The target is the response regulator receiver from Desulfurispirillum indicum.

Target sequence: MEVEEILKNKSVLIVEDEPLTRQMLARILSFRVGEVIVAANGKEGLELFHSRNPDIILSDLEMPVMNGADMIRAIRQVSPDKPIVVITAFDDDEHLACEADCVLVKPIFKKELLGVLAAVAQKL

Starting nanobody binder, numbered sequentially along the chain: DVQLVESGGGLVQPGGSLRLSCAASESISSFYMLAWYRQGPGEQRELVAVILRSGGTFYADSVKGRFTISRDNAKNMVYLLMSNLRPEDTAVYYCNRNPNSPWGQGTQVTVSS

Predicted complex (target, then binder):
């Protein structure tokens, strides 16, 4: 099944504090998903999760205000099965405390990002 | 560094099948994803298939319906079952947990009459 057929009707909430990375991620997803929603930190991300009910969450872990792990934990309290993909600078298993469906290690490659998003969307 | 060793490649005729194996030096049960990649002659390395820790999968359009990725956590193995092989599937195949991790030597698959 093509990535575009899986994702074209899905909304993705991007939670990333670095403006250039946030813009790059939004551009990669533009015209590939049904809607891109952006947040600059975990608090804003959690607010948008509640108000917009996105289909998929794509979040950095290392953020000021509210970090990604705390945001994900809060989301899991109300939506245990929400597809969540995490981005991190770390490539070791010690980040398993994060309750994400998948973890991508920076730098982010477009094909891997789209493939992982399609995979988490299909498991539901 | 986790070491991933690919095997199972070979020479096969069009329409044939192969099963590639990827043996990990550490337990794979905690890896969020594992993937197969390939690099054909004069080409860039491309993603072929993904398997998530949860069992979710994704396949590139070029291999849809012909390839199956699987993982065996008890044996620390990842597999790629390739069927109905075509000459354009000729490549060195690699497994990895992410493209930023060290690559193994890969395993050569050659599809030729």
């Amino acid at each position: 099944m093509e990535v575009e057929e899986i994702l074209k009707n899905k909304s993705v909430l991007i939670v990333e504090d670095e403006p250039l990375t946030r813009q790059m991620l939004a551009r990669i997803l533009s015209f590939r998903v049904g809607e891109v929603i952006v947040a600059a930190n975990g608090k804003e991300g959690l607010e948008l999760f509640h108000s917009r009910n996105p289909d998929i969450i794509l979040s950095d872990l290392e953020m000021p205000v509210m970090n990604g792990a705390d945001m994900i934990r809060a989301i899991r309290q109300v939506s245990p099965d929400k597809p969540i993909v995490v981005i991190t600078a770390f490539d070791d298993d010690e980040h398993l405390a994060c309750e994400a469906d998948c973890v991508l290690v920076k730098p982010i490659f477009k094909k891997e990002l789209l493939g992982v998003l399609a995979a988490v969307a299909q498991k539901l | 560094d986790v070491q991933l060793v690919e095997s199972g490649g070979g020479l096969v005729q069009p329409g044939g099948s192969l099963r590639l194996s990827c043996a990990a030096s550490e337990s794979i049960s905690s890896f969020y994803m594992l993937a197969w990649y390939r690099q054909g002659p004069g080409e860039q390395r491309e993603l072929v298939a993904v398997i998530l820790r949860s069992g979710g999968t994704f396949y590139a359009d070029s291999v849809k319906g012909r390839f199956t990725i699987s993982r065996d956590n008890a044996k620390n193995m990842v597999y790629l079952l390739m069927s109905n092989l075509r000459p354009e599937d000729t490549a060195v195949y690699y497994c990895n947990r992410n493209p930023n991790s060290p690559w193994g030597q890969g395993t050569q698959v050659t599809v030729s009459s």

All structures and effects described here come from computational prediction, not from measurement.

## Variant 1

With S30R+N98H+P99E, predicted binding improves relative to the running best, here the starting design. In the binder's CDR1, Ser30 only grazes target Leu96, whereas the longer Arg30 rests against target Glu94. In CDR3, His98 keeps the contact with target Val105. Glu99 lies against target Phe109 and Glu112 as proline does, but its backbone also hydrogen bonds to Glu112, plausibly because replacing proline frees an amide NH.

Elsewhere, binder Lys64 gains a hydrogen bond to the backbone of target Met1, and binder Tyr37 loses its packing against target Glu112. No single substitution can take the credit, and all three are carried forward.

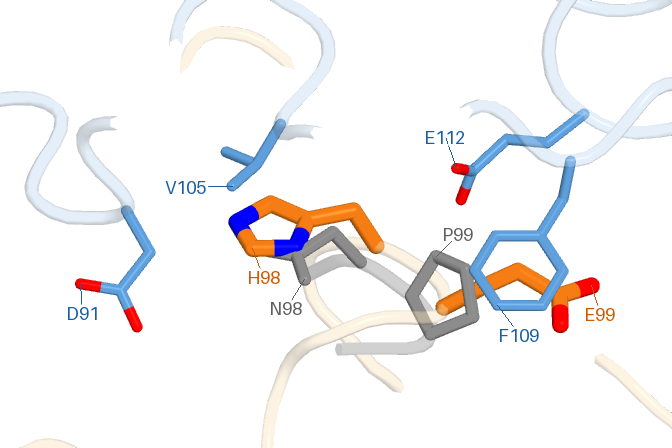
P99E and N98H near target Val105, Phe109 and Glu112, with old side chains in gray, new ones in orange and target residues in blue. Here and below, any dashes link polar atoms that lie close in one sampled model; the text goes by what most predictions agree on, which may be fewer bonds.

## Variant 2

Upon L52F, the complex is predicted to form far less readily. Binder Leu52, in CDR2, sits in a hydrophobic patch made by target Cys102, Ala119 and Val120. With phenylalanine, no reliable binding arrangement emerges, which suggests that the patch cannot accommodate a rigid aromatic ring. Leucine stays.

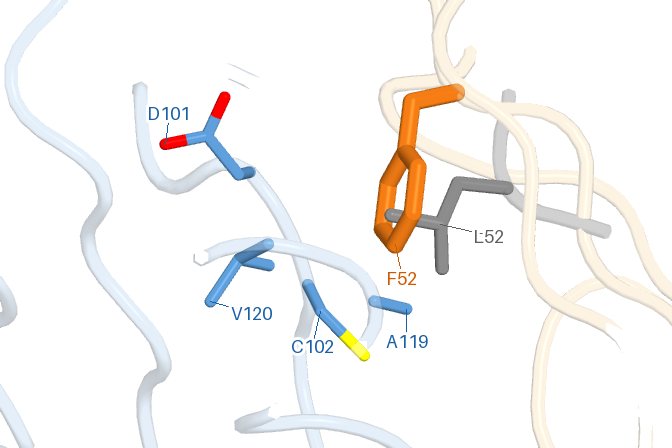
L52F beside target Cys102, Ala119 and Val120.

## Variant 3

For Y32V, the predicted verdict is a severely impaired binder. Binder Tyr32 covers target Cys102 and Val103 and hydrogen bonds to the backbone of target Cys98. Valine is shorter and has no polar group to offer that backbone, a possible explanation, although the variant cannot be placed with confidence. It is set aside.

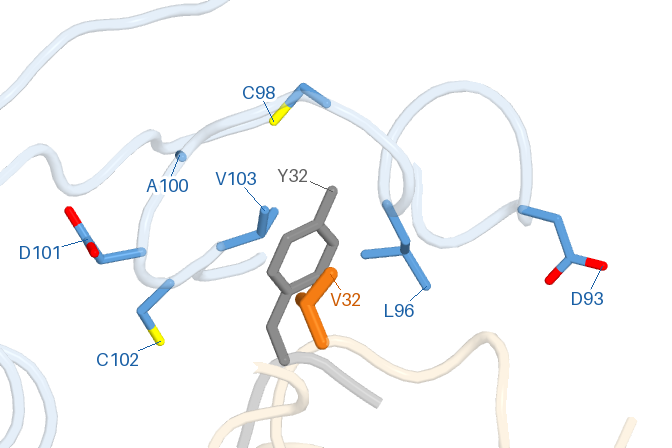
Y32V beside target Cys98, Cys102 and Val103.

## Variant 4

Y32T improves predicted binding relative to the running best. Binder Thr32 stays against target Cys102 and trades tyrosine's hydrogen bond to the Cys98 backbone for one to the backbone of target Val103, in a strand. Threonine and valine have nearly the same shape, so their opposite outcomes point to the hydroxyl as the useful feature. Y32T is carried forward.

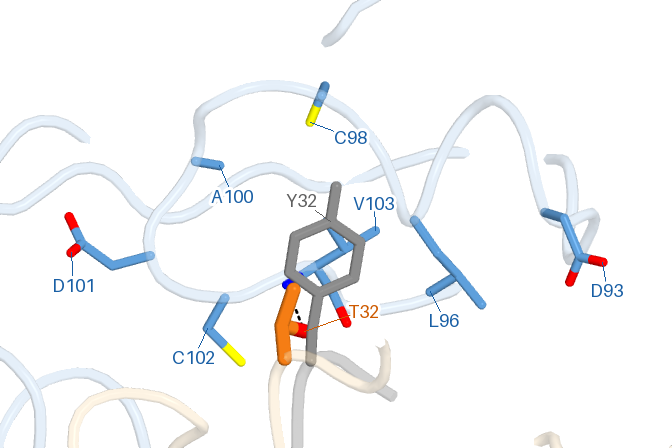
Y32T beside target Cys98, Cys102 and Val103.

## Variant 5

With L52F+G56L+R97K, the modelled complex forms far less readily. In the running best, Leu52 occupies the hydrophobic patch, Gly56 brushes target Ala119, and Arg97 makes a salt bridge with target Asp91. The variant has no dependable pose to compare with these. L52F is damaging alone and may be enough to explain the loss, leaving the other substitutions unresolved. None is kept.

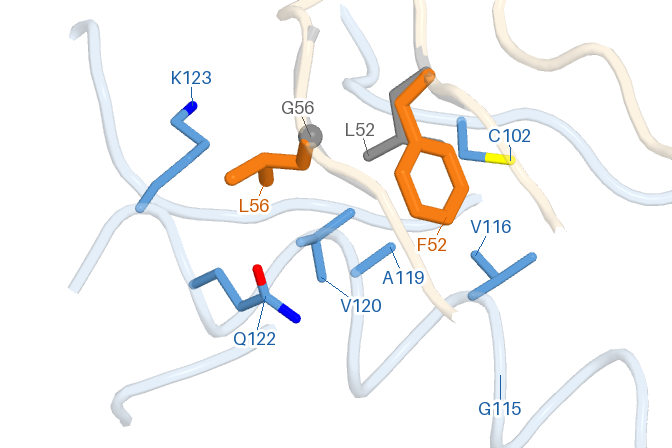
L52F and G56L laid onto the earlier design's pose, near target Cys102, Ala119, Val120 and Lys123.

## Variant 6

The T57I variant is predicted to be an improved binder. Binder residue 57 hydrogen bonds to target Gln122 through its own backbone, so the bond survives the change from a polar side chain to a hydrophobic one. No new contact accounts for the gain. Ile57 joins the running best.

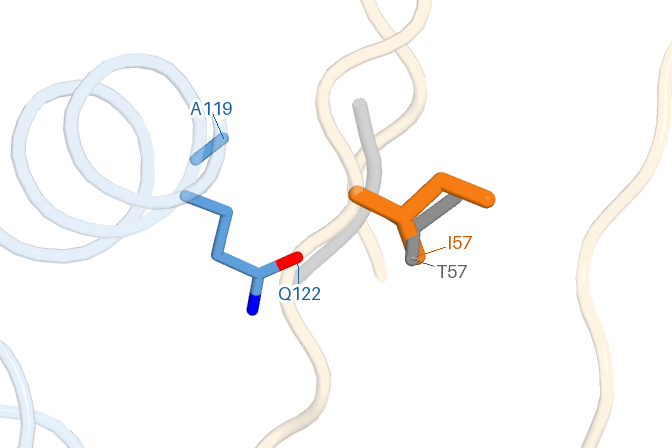
T57I beside target Ala119 and Gln122.

## Variant 7

T32H greatly weakens predicted binding relative to the running best. Binder His32 touches target Cys102 and Val103, but its hydrogen bond goes to the backbone of target Ala100 instead of Val103. A polar group alone therefore seems insufficient here, and the imidazole may fit less well than the hydroxyl of threonine or tyrosine. Thr32 stays.

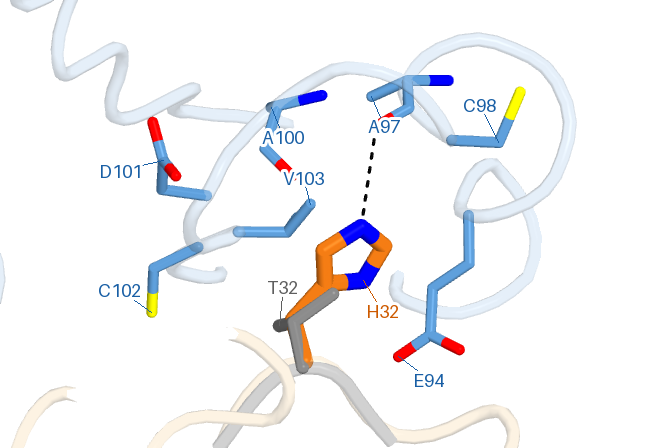
T32H beside target Ala100, Cys102 and Val103.

## Variant 8

Upon G56Q, the complex is expected to form far less readily. Binder Gly56 hardly meets target Ala119, while Gln56 reaches target Lys123, and binder Met33 loses its contact with target Glu112. These small changes do not readily explain so large a loss. Glycine is retained.

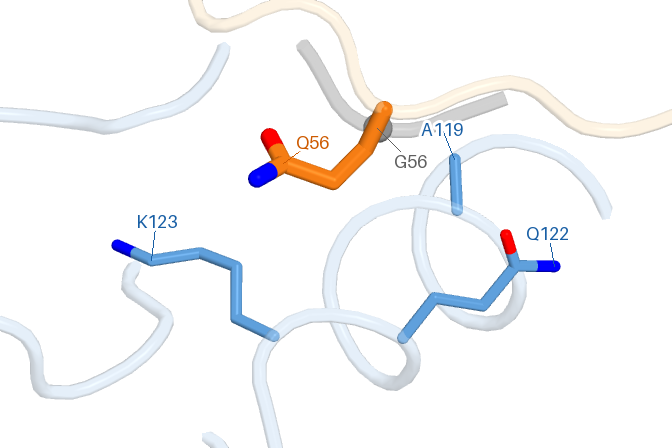
G56Q beside target Ala119, Gln122 and Lys123.

## Variant 9

For G56Q+F58Y, the computed verdict is a roughly equivalent binder. Binder Gln56 lies against target Ala119 and Lys123, and Tyr58 keeps phenylalanine's contacts with target Val3, Gly115, Ala118 and Ala119. Tyrosine appears to offset the penalty of G56Q, though its contacts do not show how. The running best is unchanged.

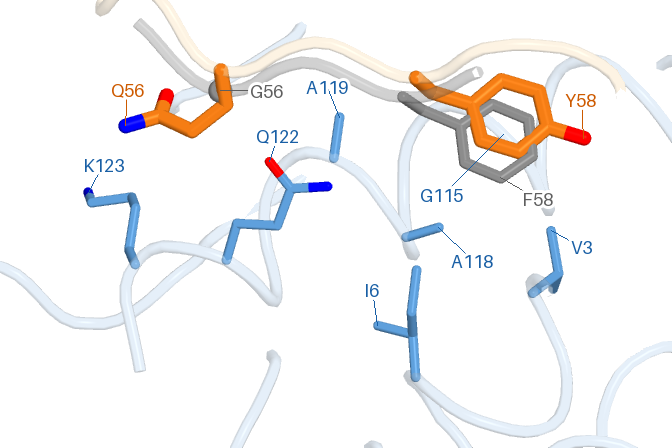
F58Y and G56Q near target Val3, Gly115, Ala118, Ala119 and Lys123.

## Variant 10

With V50L+L52I, predicted binding improves over the running best. Binder Val50 scarcely reaches target Ala119, whereas the longer Leu50 settles against Gly115 and Val116 on the target helix. Binder Ile52 holds the same patch as leucine: target Cys102, Ala119 and Val120.

Other contacts adjust too. Binder Arg53 gains a hydrogen bond to the backbone of target Ala100, binder Ser54 gains one to target Asp101, and binder Thr32 adds packing against target Val103. Binder Met33 and Phe58 lose touch with target Val116 and Ala119, respectively. The aliphatic pair may seat CDR2 more snugly, although their separate contributions are unknown. Both are carried forward.

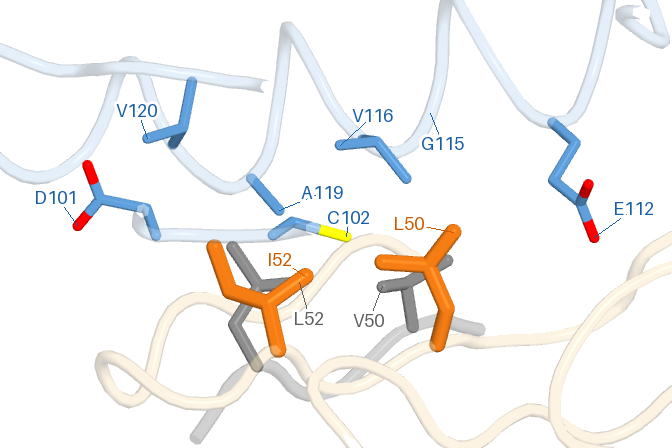
L52I and V50L near target Cys102, Gly115, Val116, Ala119 and Val120.

## Variant 11

Upon T32H+I52L+F58Y, the complex is predicted to form less readily. Binder His32 hydrogen bonds to the backbone of target Leu96 in place of Val103, binder Leu52 keeps the hydrophobic patch, and binder Tyr58 lacks the contact with target Ala118. The hydrogen bonds from binder Arg53 and Ser54 to the target loop also disappear. Histidine is a reasonable suspect given variant 7, but the effects cannot be separated. The set is discarded.

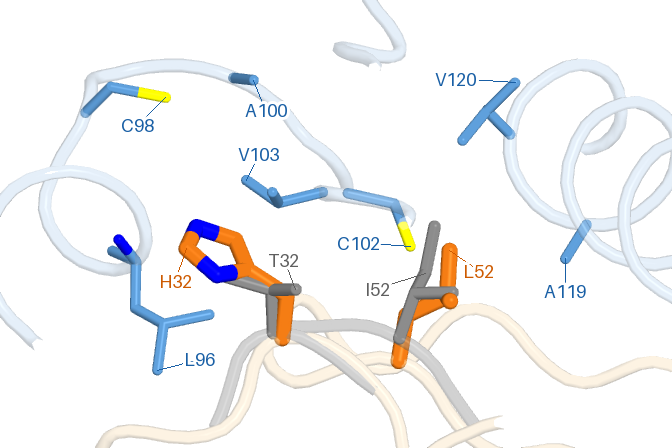
T32H and I52L near target Leu96, Cys102, Val103, Ala119 and Val120.

## Variant 12

F58Y alone gives a binder predicted to be about equivalent to the running best. The binder's ring still rests on target Val3 and Gly115, though no longer on Ala118, and the added hydroxyl finds no hydrogen bond partner on the target. Either aromatic residue seems able to cover this surface. Phe58 stays.

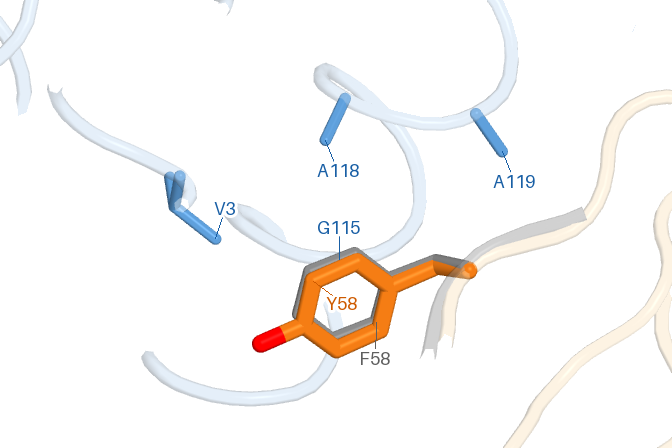
F58Y beside target Val3, Gly115 and Ala118.

## Variant 13

G56Q, made on the present running best, leaves predicted binding essentially unchanged. Binder Gly56 only skims target Ala119 and Gln122, while Gln56 lies against both and against Lys123, with no net benefit. The same substitution is very costly in variant 8, before V50L+L52I, so its effect appears to depend on the surrounding CDR2 sequence. Gly56 is kept.

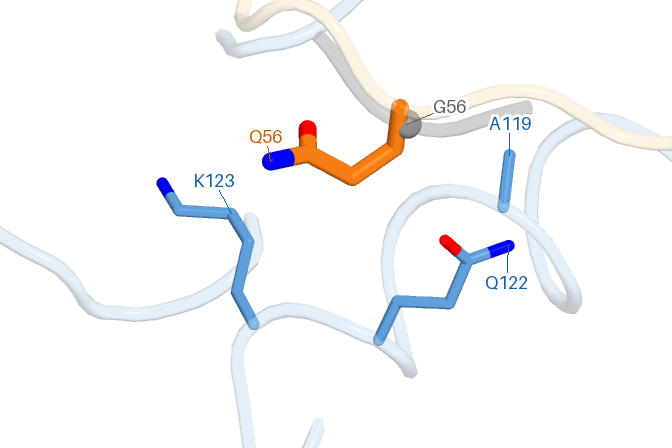
G56Q near target Ala119, Gln122 and Lys123.

## Variant 14

Upon M33Y, the modelled complex forms less readily. Binder Met33 touches target Cys102 and Glu112. Tyr33 keeps both, adds target Leu104 and Val116, and hydrogen bonds to Glu112. However, binder Ile52 loses target Cys102, and binder Arg53 and Ser54 lose their hydrogen bonds to target Ala100 and Asp101. The bulky ring seems to win its own contacts by displacing CDR2. Met33 stays.

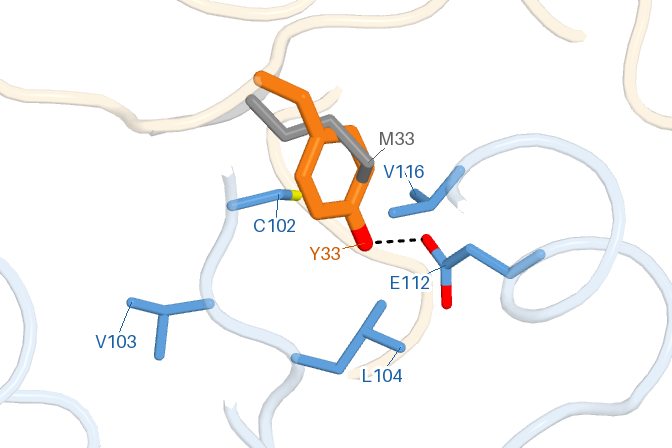
M33Y beside target Cys102, Leu104, Glu112 and Val116.

## Variant 15

For I52Y+R53G+I57V, the predicted verdict is a severely impaired binder. In the running best, Ile52 fills the hydrophobic patch, Arg53 touches target Cys98 and bonds to the Ala100 backbone, and the Ile57 backbone bonds to target Gln122. The variant yields no trustworthy pose. An aromatic ring at binder position 52 recalls L52F, but removing the arginine side chain could also matter. None of the substitutions is adopted.

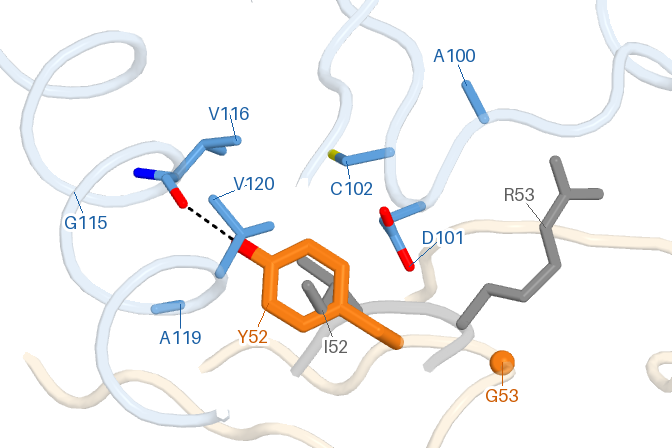
I52Y and R53G near target Ala100, Cys102, Ala119 and Val120.

## Variant 16

T32S+S54I+F58R sharply weakens predicted binding relative to the running best. The variant's placement is uncertain, so only the old contacts offer clues. On the binder, Ser32 keeps a hydroxyl but lacks threonine's methyl group near target Cys102 and Val103. Ile54 cannot reproduce serine's hydrogen bond to target Asp101, and Arg58 brings a charge to the nonpolar surface of target Val3, Gly115 and Ala118. Any of these could contribute, and the running best stands.

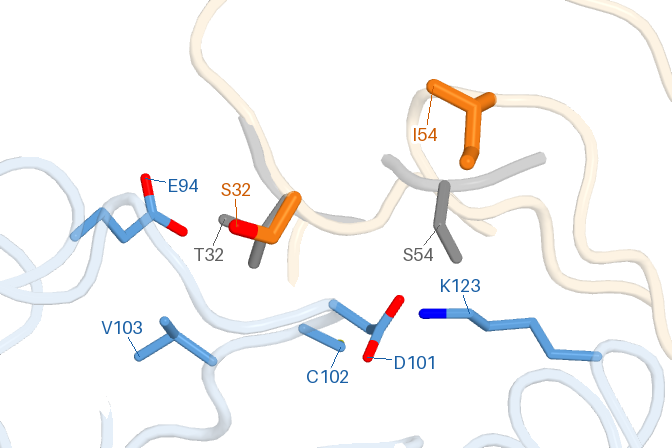
T32S and S54I laid onto the earlier design's pose, near target Asp101, Cys102 and Val103.

## Variant 17

Upon R97I, the complex is predicted to form about as readily as before. Binder Arg97 makes salt bridges with target Asp91 and Glu94, whereas Ile97 has no consistent contact with the target. The bridges apparently add little overall, perhaps because their attraction is offset by the cost of removing water from charged groups. Arg97 is retained.

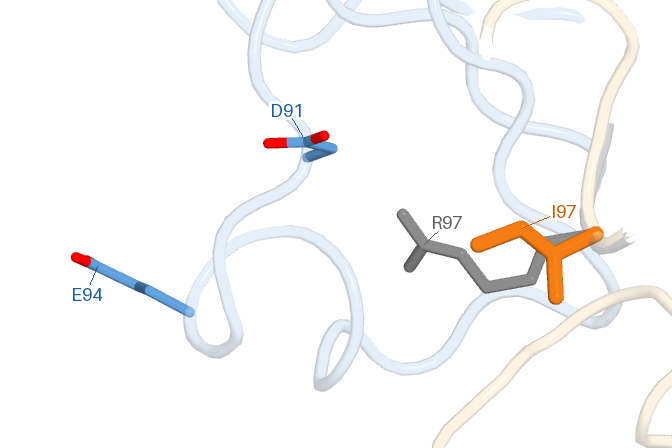
R97I beside target Asp91 and Glu94.

## The resulting design

The best design overall is variant 10, which carries S30R+Y32T+V50L+L52I+T57I+N98H+P99E. It is predicted to bind far better than the starting nanobody, and its interface is modelled with confidence.

Final sequence: DVQLVESGGGLVQPGGSLRLSCAASESISRFTMLAWYRQGPGEQRELVALIIRSGGIFYADSVKGRFTISRDNAKNMVYLLMSNLRPEDTAVYYCNRHENSPWGQGTQVTVSS

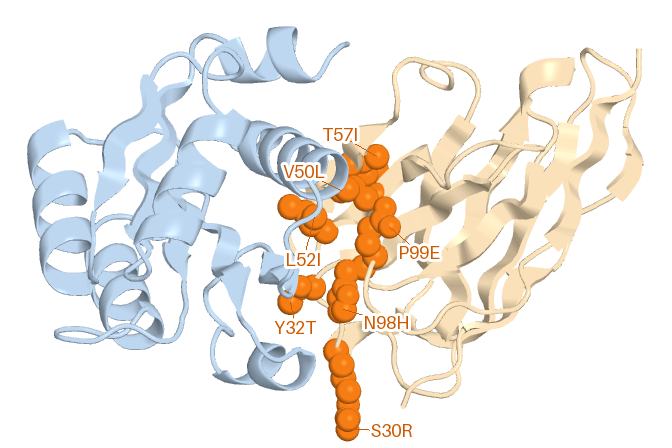
The whole final complex, with the target in pale blue, the binder in pale orange and side chains that differ from the start as orange spheres.

## What the target favors

The predictions favor a binder whose CDR2 lays nonpolar side chains along the target helix from Gly115 to Val120 and the neighboring Cys102. The preferred binder residues are the aliphatic pair Leu50 and Ile52, with phenylalanine or tyrosine at 58. Isoleucine is also favored over threonine at 57, for reasons the contacts leave open.

Around this core, the favored design makes hydrogen bonds, many to the target's backbone. Binder Thr32, small and hydroxyl-bearing, bonds to target Val103 and has the most direct support. Binder Arg53 and Ser54 hold target Ala100 and Asp101, and flexible Met33 leaves those bonds intact. Binder Tyr37 and the Glu99 backbone engage target Glu112, while binder His98 rests on target Val105 and binder Asn100 bonds to the target backbone from Val105 to Pro107, although none of these last four is tested alone.

On the binder, the predictions argue against aromatic rings at 52, valine or histidine at 32, and tyrosine at 33. Glutamine at 56 is neutral at best, and the salt bridges of Arg97 appear dispensable. A side chain that preserves its neighbors' fit is favored over one that simply touches more of the target.